Mutating a minibinder against YEATS domain-containing protein 4

We start with a 92-residue minibinder that lays its third and fourth helices, and the loop between them, against YEATS domain-containing protein 4. Every structure here is a computer model, and every effect on binding is predicted from those models rather than measured.

Here is the target: MFKKMAEFGPDSGGRVKGVTIVKPIVFGNVARYFGKKREDDGHTHQWTVYVKPYRNEDMSAYVKKIQFKLHESYGNPLRVVTKPPYEITETGWGEFEIIIKIFFIDPNERPVTLYHLLKLFQSDSSAMPKKTVVSEFYDEMIFQDPTAMMQQLLNTTRQLTLGAYKHETEFAELELRTREKLESAKKKTSLEITELKERLKASRENINFLKGEIRRLEEDDQMKEH

And here is the starting design: MKRVMTLEEIKELYEETKAAKDSGDLARMRKAIEKLFERLEKLVGEYELYRFNHLRDNIDYRELPKPQLKFFIEQLLFVLEYVIRRAEEEER

Computed backbone of the complex, before any changes:
Amino acid sequence: MFKKMAEFGPDSGGRVKGVTIVKPIVFGNVARYFGKKREDDGHTHQWTVYVKPYRNEDMSAYVKKIQFKLHESYGNPLRVVTKPPYEITETGWGEFEIIIKIFFIDPNERPVTLYHLLKLFQSDSSAMPKKTVVSEFYDEMIFQDPTAMMQQLLNTTRQLTLGAYKHETEFAELELRTREKLESAKKKTSLEITELKERLKASRENINFLKGEIRRLEEDDQMKEH
Amino acid sequence: MKRVMTLEEIKELYEETKAAKDSGDLARMRKAIEKLFERLEKLVGEYELYRFNHLRDNIDYRELPKPQLKFFIEQLLFVLEYVIRRAEEEER
Repeated sequence: MFKKMAEFGPDSGGRVKGVTIVKPIVFGNVARYFGKKREDDGHTHQWTVYVKPYRNEDMSAYVKKIQFKLHESYGNPLRVVTKPPYEITETGWGEFEIIIKIFFIDPNERPVTLYHLLKLFQSDSSAMPKKTVVSEFYDEMIFQDPTAMMQQLLNTTRQLTLGAYKHETEFAELELRTREKLESAKKKTSLEITELKERLKASRENINFLKGEIRRLEEDDQMKEH
Repeated sequence: MKRVMTLEEIKELYEETKAAKDSGDLARMRKAIEKLFERLEKLVGEYELYRFNHLRDNIDYRELPKPQLKFFIEQLLFVLEYVIRRAEEEER
């Protein structure tokens, strides 16, 4: 098997050492509440799960197919999309984990697996549920020491310049806010550690003082007995 | 003495409900849902369980075939996970 494939092309060479190629992606779902359940199937939401490039490019240049594995309660739960847009639209009434598997044109590159909890409801919702719920994430596909064929496909992928290309999430703003939250949490933790150390030091000093007072009182009692 | 579900009781209810789902026994699953509805009704006002209300009001679990009944229980387990998280935060 391996010998037959190695004989057939100038681009069937081995892996290119020392090369790392990163392809940023966005994946997740949007969901919309109908306002009431449908009479024929009881479904309450329409949702779309997807994978798309972070920057507008043609992923089909290096992606062979993307599989979306839905909950077993759906007919034909293993859904396959071979051309962009890589998305599945369905209806339902419940949340579940979707397993997303990205297969590459070069079969020698291992597929990428993503796990996405389909969101229909906001996590910390107040009194009124939102009509539209978005749950999407930034991630990166990392190709370490890719095959020569895969390196060429990844490096020559053309960015598409047509129209507005936006994500539902402002990822640059989210990164800044998350960094600020992380720095604030680090400060709080550091202050708590400092406070605990000071309390420990004070407690140790008090114990040493009391030990000294006990020893002094025991010496005084011995002198009085004389 | 006030009967409020402790964190341990909520966690026990979670494991019991999950075990019922994993058993595949329809009668056991329906009994677990009935018990969970009874218990969570007492907590709804405290935790503002809007997802629970959605499931209760829109889905008649008694008419669901087994795959959808398992799926319904999974949704209720998500509600219990939320309640457990809230109860853990309150004990800090």

From the binder's helix 3, Arg51 forms a salt bridge with target Glu95, and His54 lies against target Thr44 and Phe121. The binder's loop rests on target Trp93. From helix 4, Phe71 meets target His71, Trp93, Gly94 and Phe96, while Gln75 hydrogen-bonds to the backbone of target Glu95. Each round is compared with the best design so far, which we call the baseline.

Round 1 is K70Y, and it ranks about level with the baseline. On binder helix 4, Lys70 only grazes target Glu72, and the tyrosine finds no lasting partner, so little seems to be lost or gained. We keep the lysine.

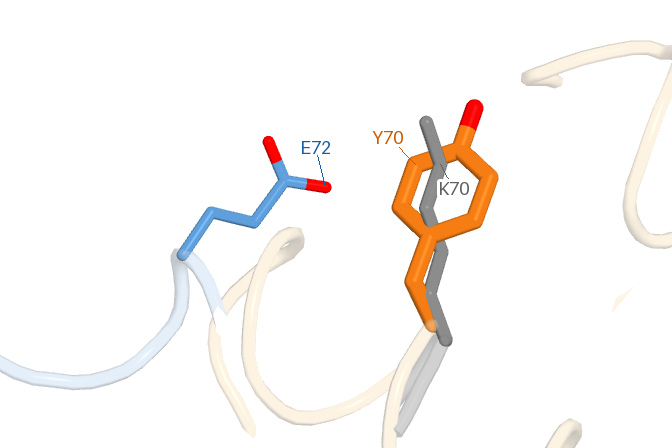
K70Y beside target Glu72, with the old side chain in gray, the new one in orange and the target in blue. The close-ups each come from a single predicted structure, whose polar contacts are dashed; a bond that most other predictions lack is treated as absent in the text.

Round 2, Q75R, ranks lower. Besides making its hydrogen bond, binder Gln75 fits against target Trp93, Gly94 and Glu95. With arginine, the binder cannot be placed reliably. A longer, charged side chain may fit poorly so close to the target backbone, even beside a glutamate. Gln75 stays.

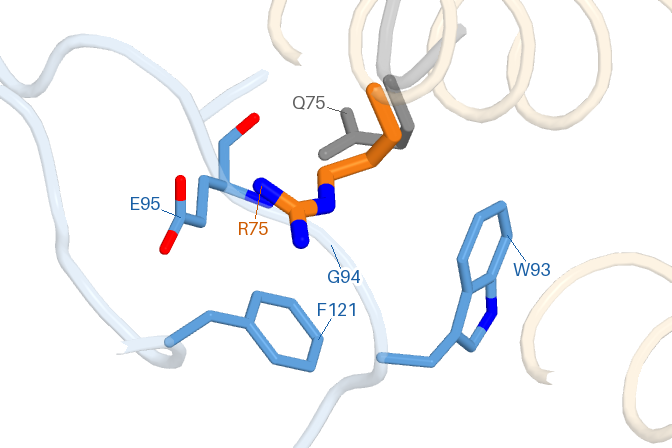
Q75R laid onto the earlier design's pose, with target Trp93, Gly94, Glu95 and Phe121.

In round 3, N58V+L64H+F78L leaves the ranking about where it was. Binder Asn58 has a backbone hydrogen bond with target Lys37 and touches Thr44, whereas valine leans on target Trp93. Histidine gives up the hold of binder Leu64 on that tryptophan. Binder Phe78 covers target Glu95 and Leu117, but the smaller leucine only brushes Glu95, and binder Pro67 also leaves target Ser73. These contacts may be minor, or the valine may compensate. Nothing is carried forward.

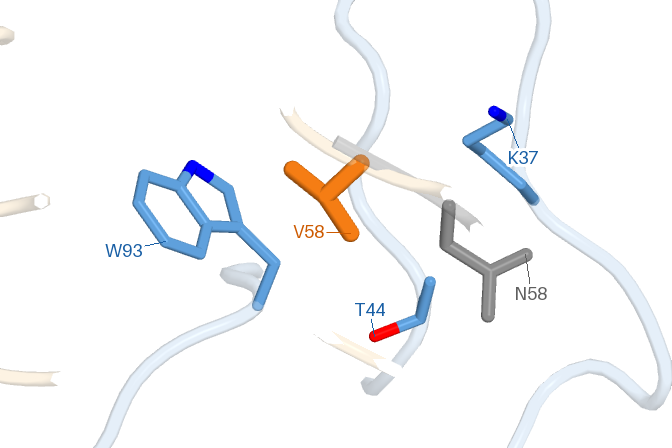
N58V with target Lys37, Thr44 and Trp93.

With F71S, round 4 ranks lower. The ring of binder Phe71 sits among the target's aromatic His71, Trp93 and Phe96, and with serine the binding mode becomes uncertain. A small polar group presumably leaves that pocket unfilled, so the baseline stands.

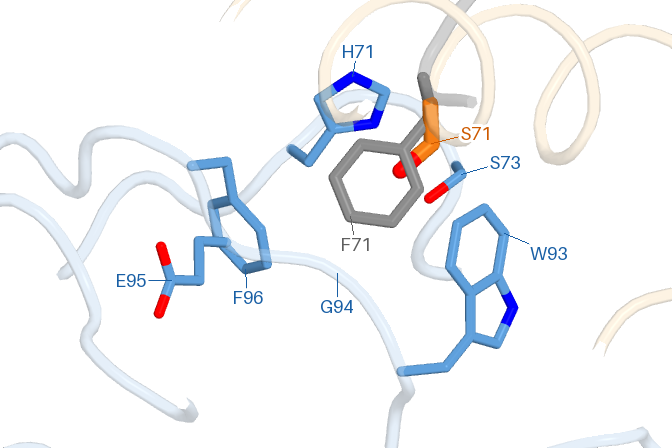
F71S among target His71, Trp93, Gly94 and Phe96.

Round 5 brings P67I, which ranks higher. On binder helix 4, Pro67 touches target Ser73, while isoleucine reaches Glu72 as well. Farther off, binder His54 gains a contact with target Tyr33. The larger, branched side chain probably covers this target loop more fully. Ile67 joins the baseline.

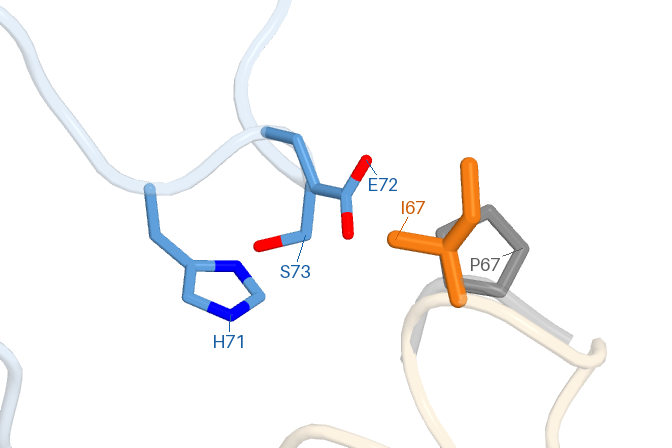
P67I beside target His71, Glu72 and Ser73.

Round 6, R51N+H54F+F71D, ranks far lower. In the baseline, binder Arg51 pairs with target Glu95, binder His54 meets target Tyr33, Thr44 and Phe121, and binder Phe71 fills the aromatic pocket. The variant has no dependable placement. Burying a charged aspartate among rings is a likely cost, but we cannot divide the blame among three simultaneous mutations. The set is dropped.

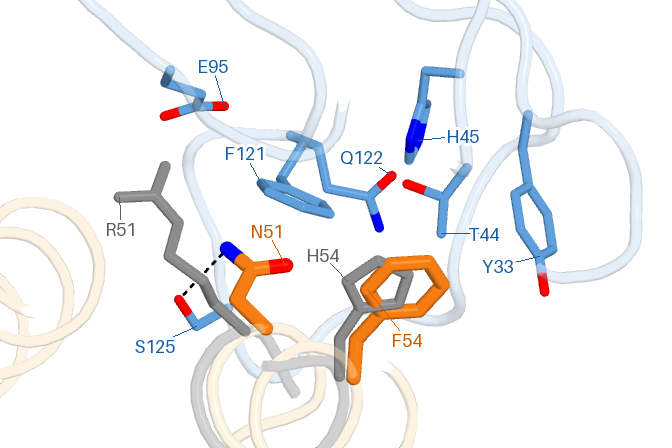
H54F and R51N, with target residues including Tyr33, Thr44, Glu95 and Phe121.

Round 7 takes R51N alone, and the design ranks lower. Asparagine still touches target Phe121, but the salt bridge to Glu95 is gone. Binder His54 also loses target Tyr33, and binder Phe71 loses target Glu95. Removing a positive charge near target Lys119 apparently does not make up for a side chain too short to engage the glutamate. We keep Arg51.

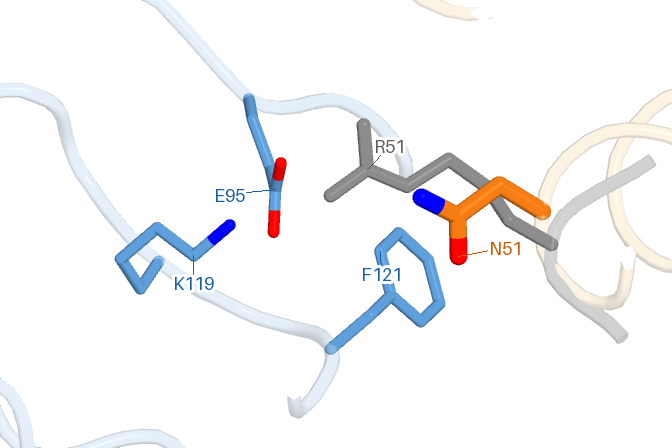
R51N with target Glu95, Lys119 and Phe121.

In round 8, Q75N ranks about the same. Asparagine is one carbon shorter than glutamine, yet it keeps the contacts with target Gly94 and Glu95 and the hydrogen bond to the Glu95 backbone. Either neutral amide seems to serve, and the baseline is unchanged.

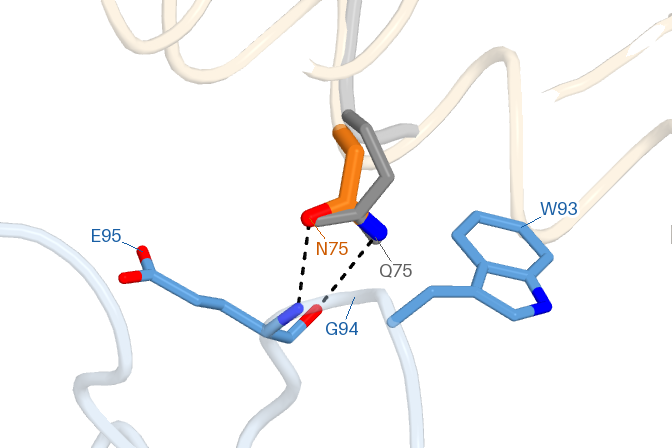
Q75N against target Trp93, Gly94 and Glu95.

Round 9 combines Y50I+L55Q+E74P and lands far lower. Beforehand, binder Tyr50 rests on target Pro129, binder Leu55 skims target Trp93, and binder Glu74 hydrogen-bonds to target His71. Afterward, the interface is too uncertain to read. Proline cannot make that side-chain bond and tends to disrupt a helix from within, which makes it a plausible but untested culprit. We keep none of the three.

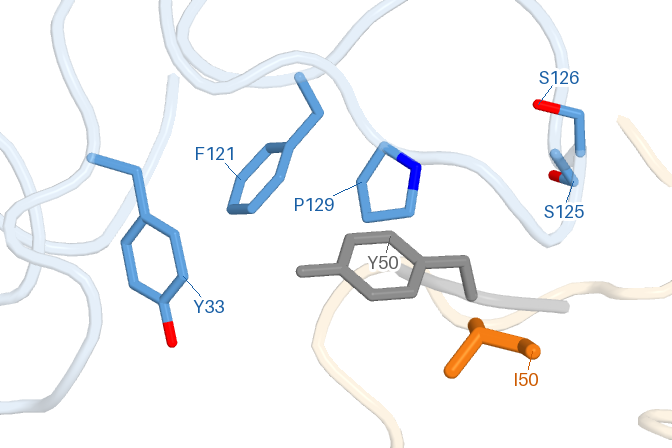
Y50I laid onto the earlier design's pose, near target Tyr33, Phe121 and Pro129.

F71V, in round 10, ranks far lower and is set aside. The binder loses the ring that spans the target pocket from His71 to Phe96, and no longer settles into a clear position. Valine is hydrophobic, so that property alone appears insufficient. The pocket probably needs the reach and flat face of the ring, and valine is also less comfortable in a helix.

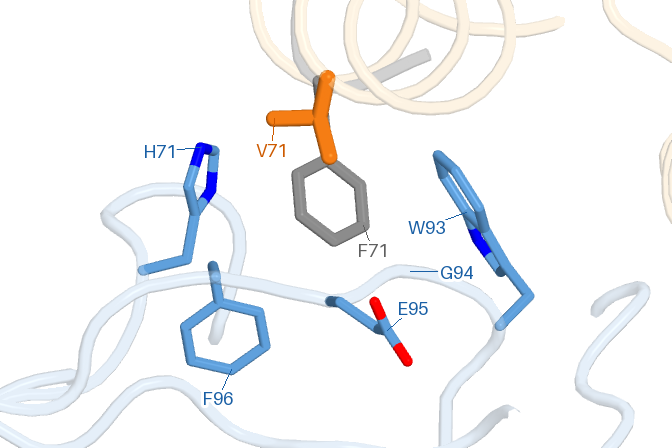
F71V among target His71, Trp93, Gly94, Glu95 and Phe96.

Round 11, Y50F+R51V+I59L, comes out roughly even. Binder position 50 shifts from target Pro129 to Phe121, and position 59 stays on target Trp93. Val51 gives up the binder's salt bridge, and binder His54 loses target Tyr33. Meanwhile, binder Tyr47 picks up target Phe121, Gln122 and Ser123, which may offset the losses. The baseline holds.

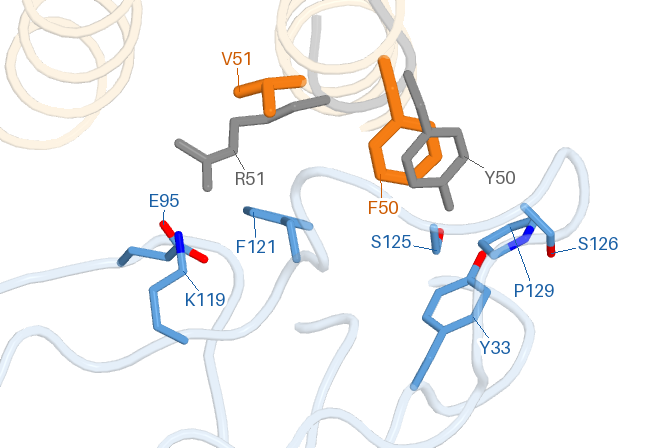
Y50F and R51V near target Glu95, Lys119, Phe121 and Pro129.

In round 12, H54S makes little difference to the ranking. Binder His54 lies against target Tyr33, Thr44 and Phe121, and serine holds on to none of them. The contacts do not explain why that loss is tolerated. His54 stays.

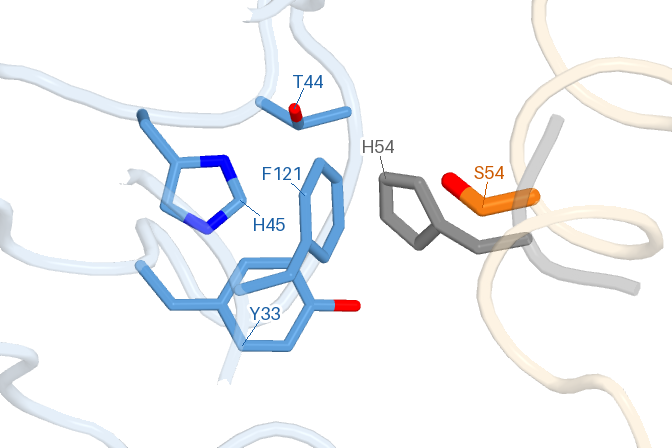
H54S facing target Tyr33, Thr44, His45 and Phe121.

Round 13 is L55N+N58I+I67P, and it ranks far lower. The set puts a polar group near target Trp93, replaces the asparagine beside target Lys37 and Thr44, and removes the isoleucine that reaches target Glu72. No trustworthy complex emerges. Undoing round 5 probably contributes, though the shares are unknown, and all three mutations are discarded.

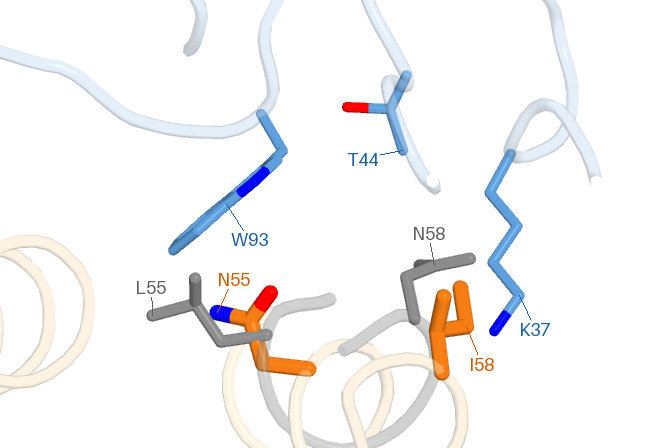
N58I and L55N laid onto the earlier design's pose, with target Lys37, Thr44 and Trp93.

Round 14, I59L, ranks alongside the baseline. From the binder's loop, either side chain rests on target Trp93, suggesting that this spot accepts either shape of a medium-sized hydrophobic group. We stay with Ile59.

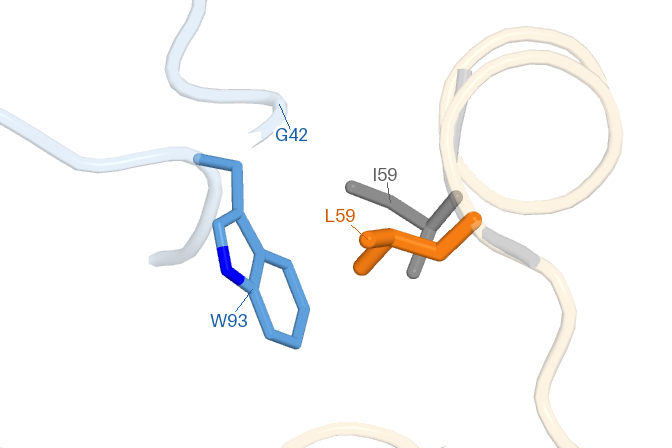
I59L with target Gly42 and Trp93.

With Q68E+F71N+Y82H, round 15 ranks far lower. Binder Gln68 has only light contact with target Ser73 and Trp93, as binder Tyr82 does with target Ser123 and Ser125. The variant's placement is unresolved. Given rounds 4 and 10, losing binder Phe71 from the pocket is the likeliest cause, though the other mutations may add to it. The baseline remains.

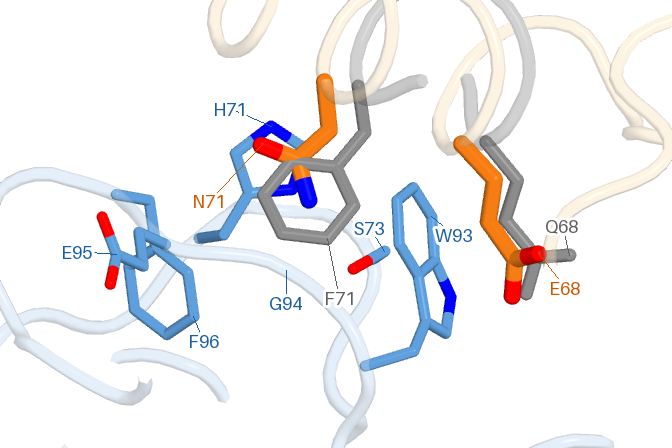
F71N and Q68E with target His71, Ser73, Trp93 and Phe96.

Round 16 takes H54F alone, and it ranks higher. Phenylalanine keeps the histidine's contacts with target Tyr33, Thr44 and Phe121 and adds His45. Binder Glu48 also gains a backbone hydrogen bond with target Ser125. Since serine does about as well as histidine, the polar ring may earn little on this largely aromatic patch, while a bigger, nonpolar ring buries it more effectively. Notice that this same mutation is part of the set dropped in round 6, so a combination can hide a useful change. Phe54 enters the baseline.

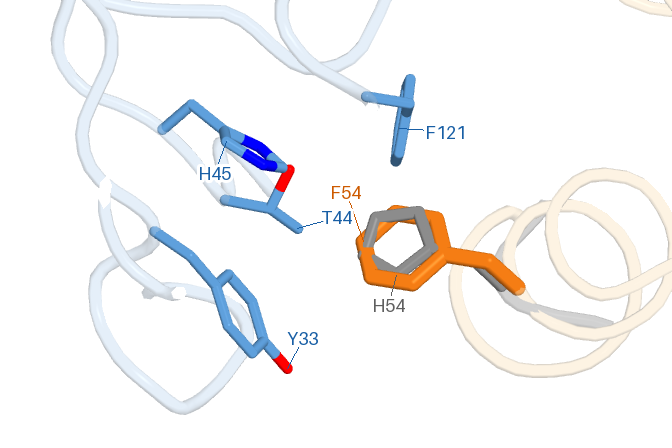
H54F against target Tyr33, Thr44, His45 and Phe121.

Round 17, R51Q+Q75N+F78L, ranks higher. Binder Gln51 replaces the salt bridge to target Glu95 with a hydrogen bond, still touches target Phe121, and puts no positive charge near target Lys119. Being longer than asparagine, it may supply the reach missing in round 7. Binder Asn75 preserves the bond to the target backbone, and binder Leu78 keeps the contacts with target Glu95 and Leu117. Elsewhere, binder Leu55 settles onto target Trp93, while binder Glu48 loses its bond with target Ser125. Q75N alone was neutral on an earlier baseline, and the other two are never tested singly, so the credit belongs to the set. All three are kept.

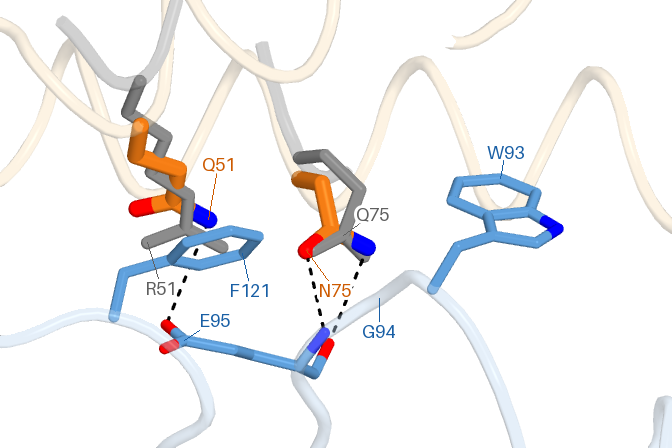
Q75N and R51Q with target Trp93, Gly94, Glu95 and Phe121.

That makes P67I+H54F+R51Q+Q75N+F78L the best design overall. It ranks far higher than the start, and its interface is predicted with confidence.

Here is its sequence: MKRVMTLEEIKELYEETKAAKDSGDLARMRKAIEKLFERLEKLVGEYELYQFNFLRDNIDYRELPKIQLKFFIENLLLVLEYVIRRAEEEER

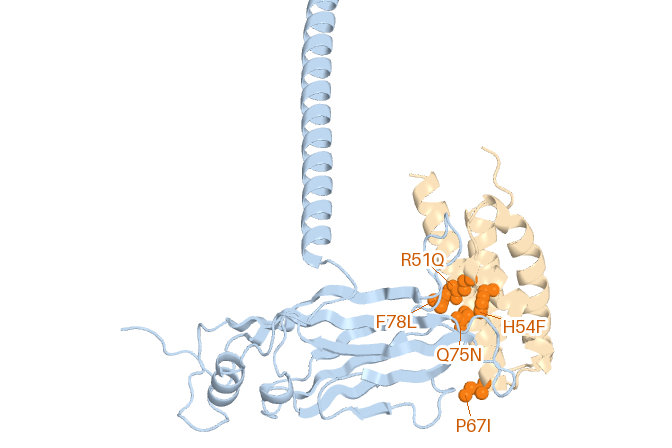
The whole final complex, with the target in pale blue, the binder in pale orange and the side chains that differ from the start as orange spheres.

So what does this target want from a binder? The predictions favor a phenylalanine at binder position 71, filling the pocket of target His71, Trp93 and Phe96, and another at 54, covering target Tyr33, Thr44, His45 and Phe121. They prefer isoleucine to proline at 67, against target Glu72 and Ser73. The best design also surrounds target Trp93 with hydrophobic side chains from binder positions 55, 59, 64 and 72, and sets binder Leu78 against target Leu117.

For polar contacts, the predictions favor a neutral amide at binder position 75, bonded to the backbone of target Glu95, and a hydrogen-bond donor at 51 long enough to reach that glutamate. Binder Asn58 and Glu74 keep their hydrogen bonds in the best design, though neither is tested alone. What the predictions tell us to avoid in the binder is arginine at 75, asparagine at 51, possibly proline at 74 and, above all, trading the ring at 71 for a small or polar side chain.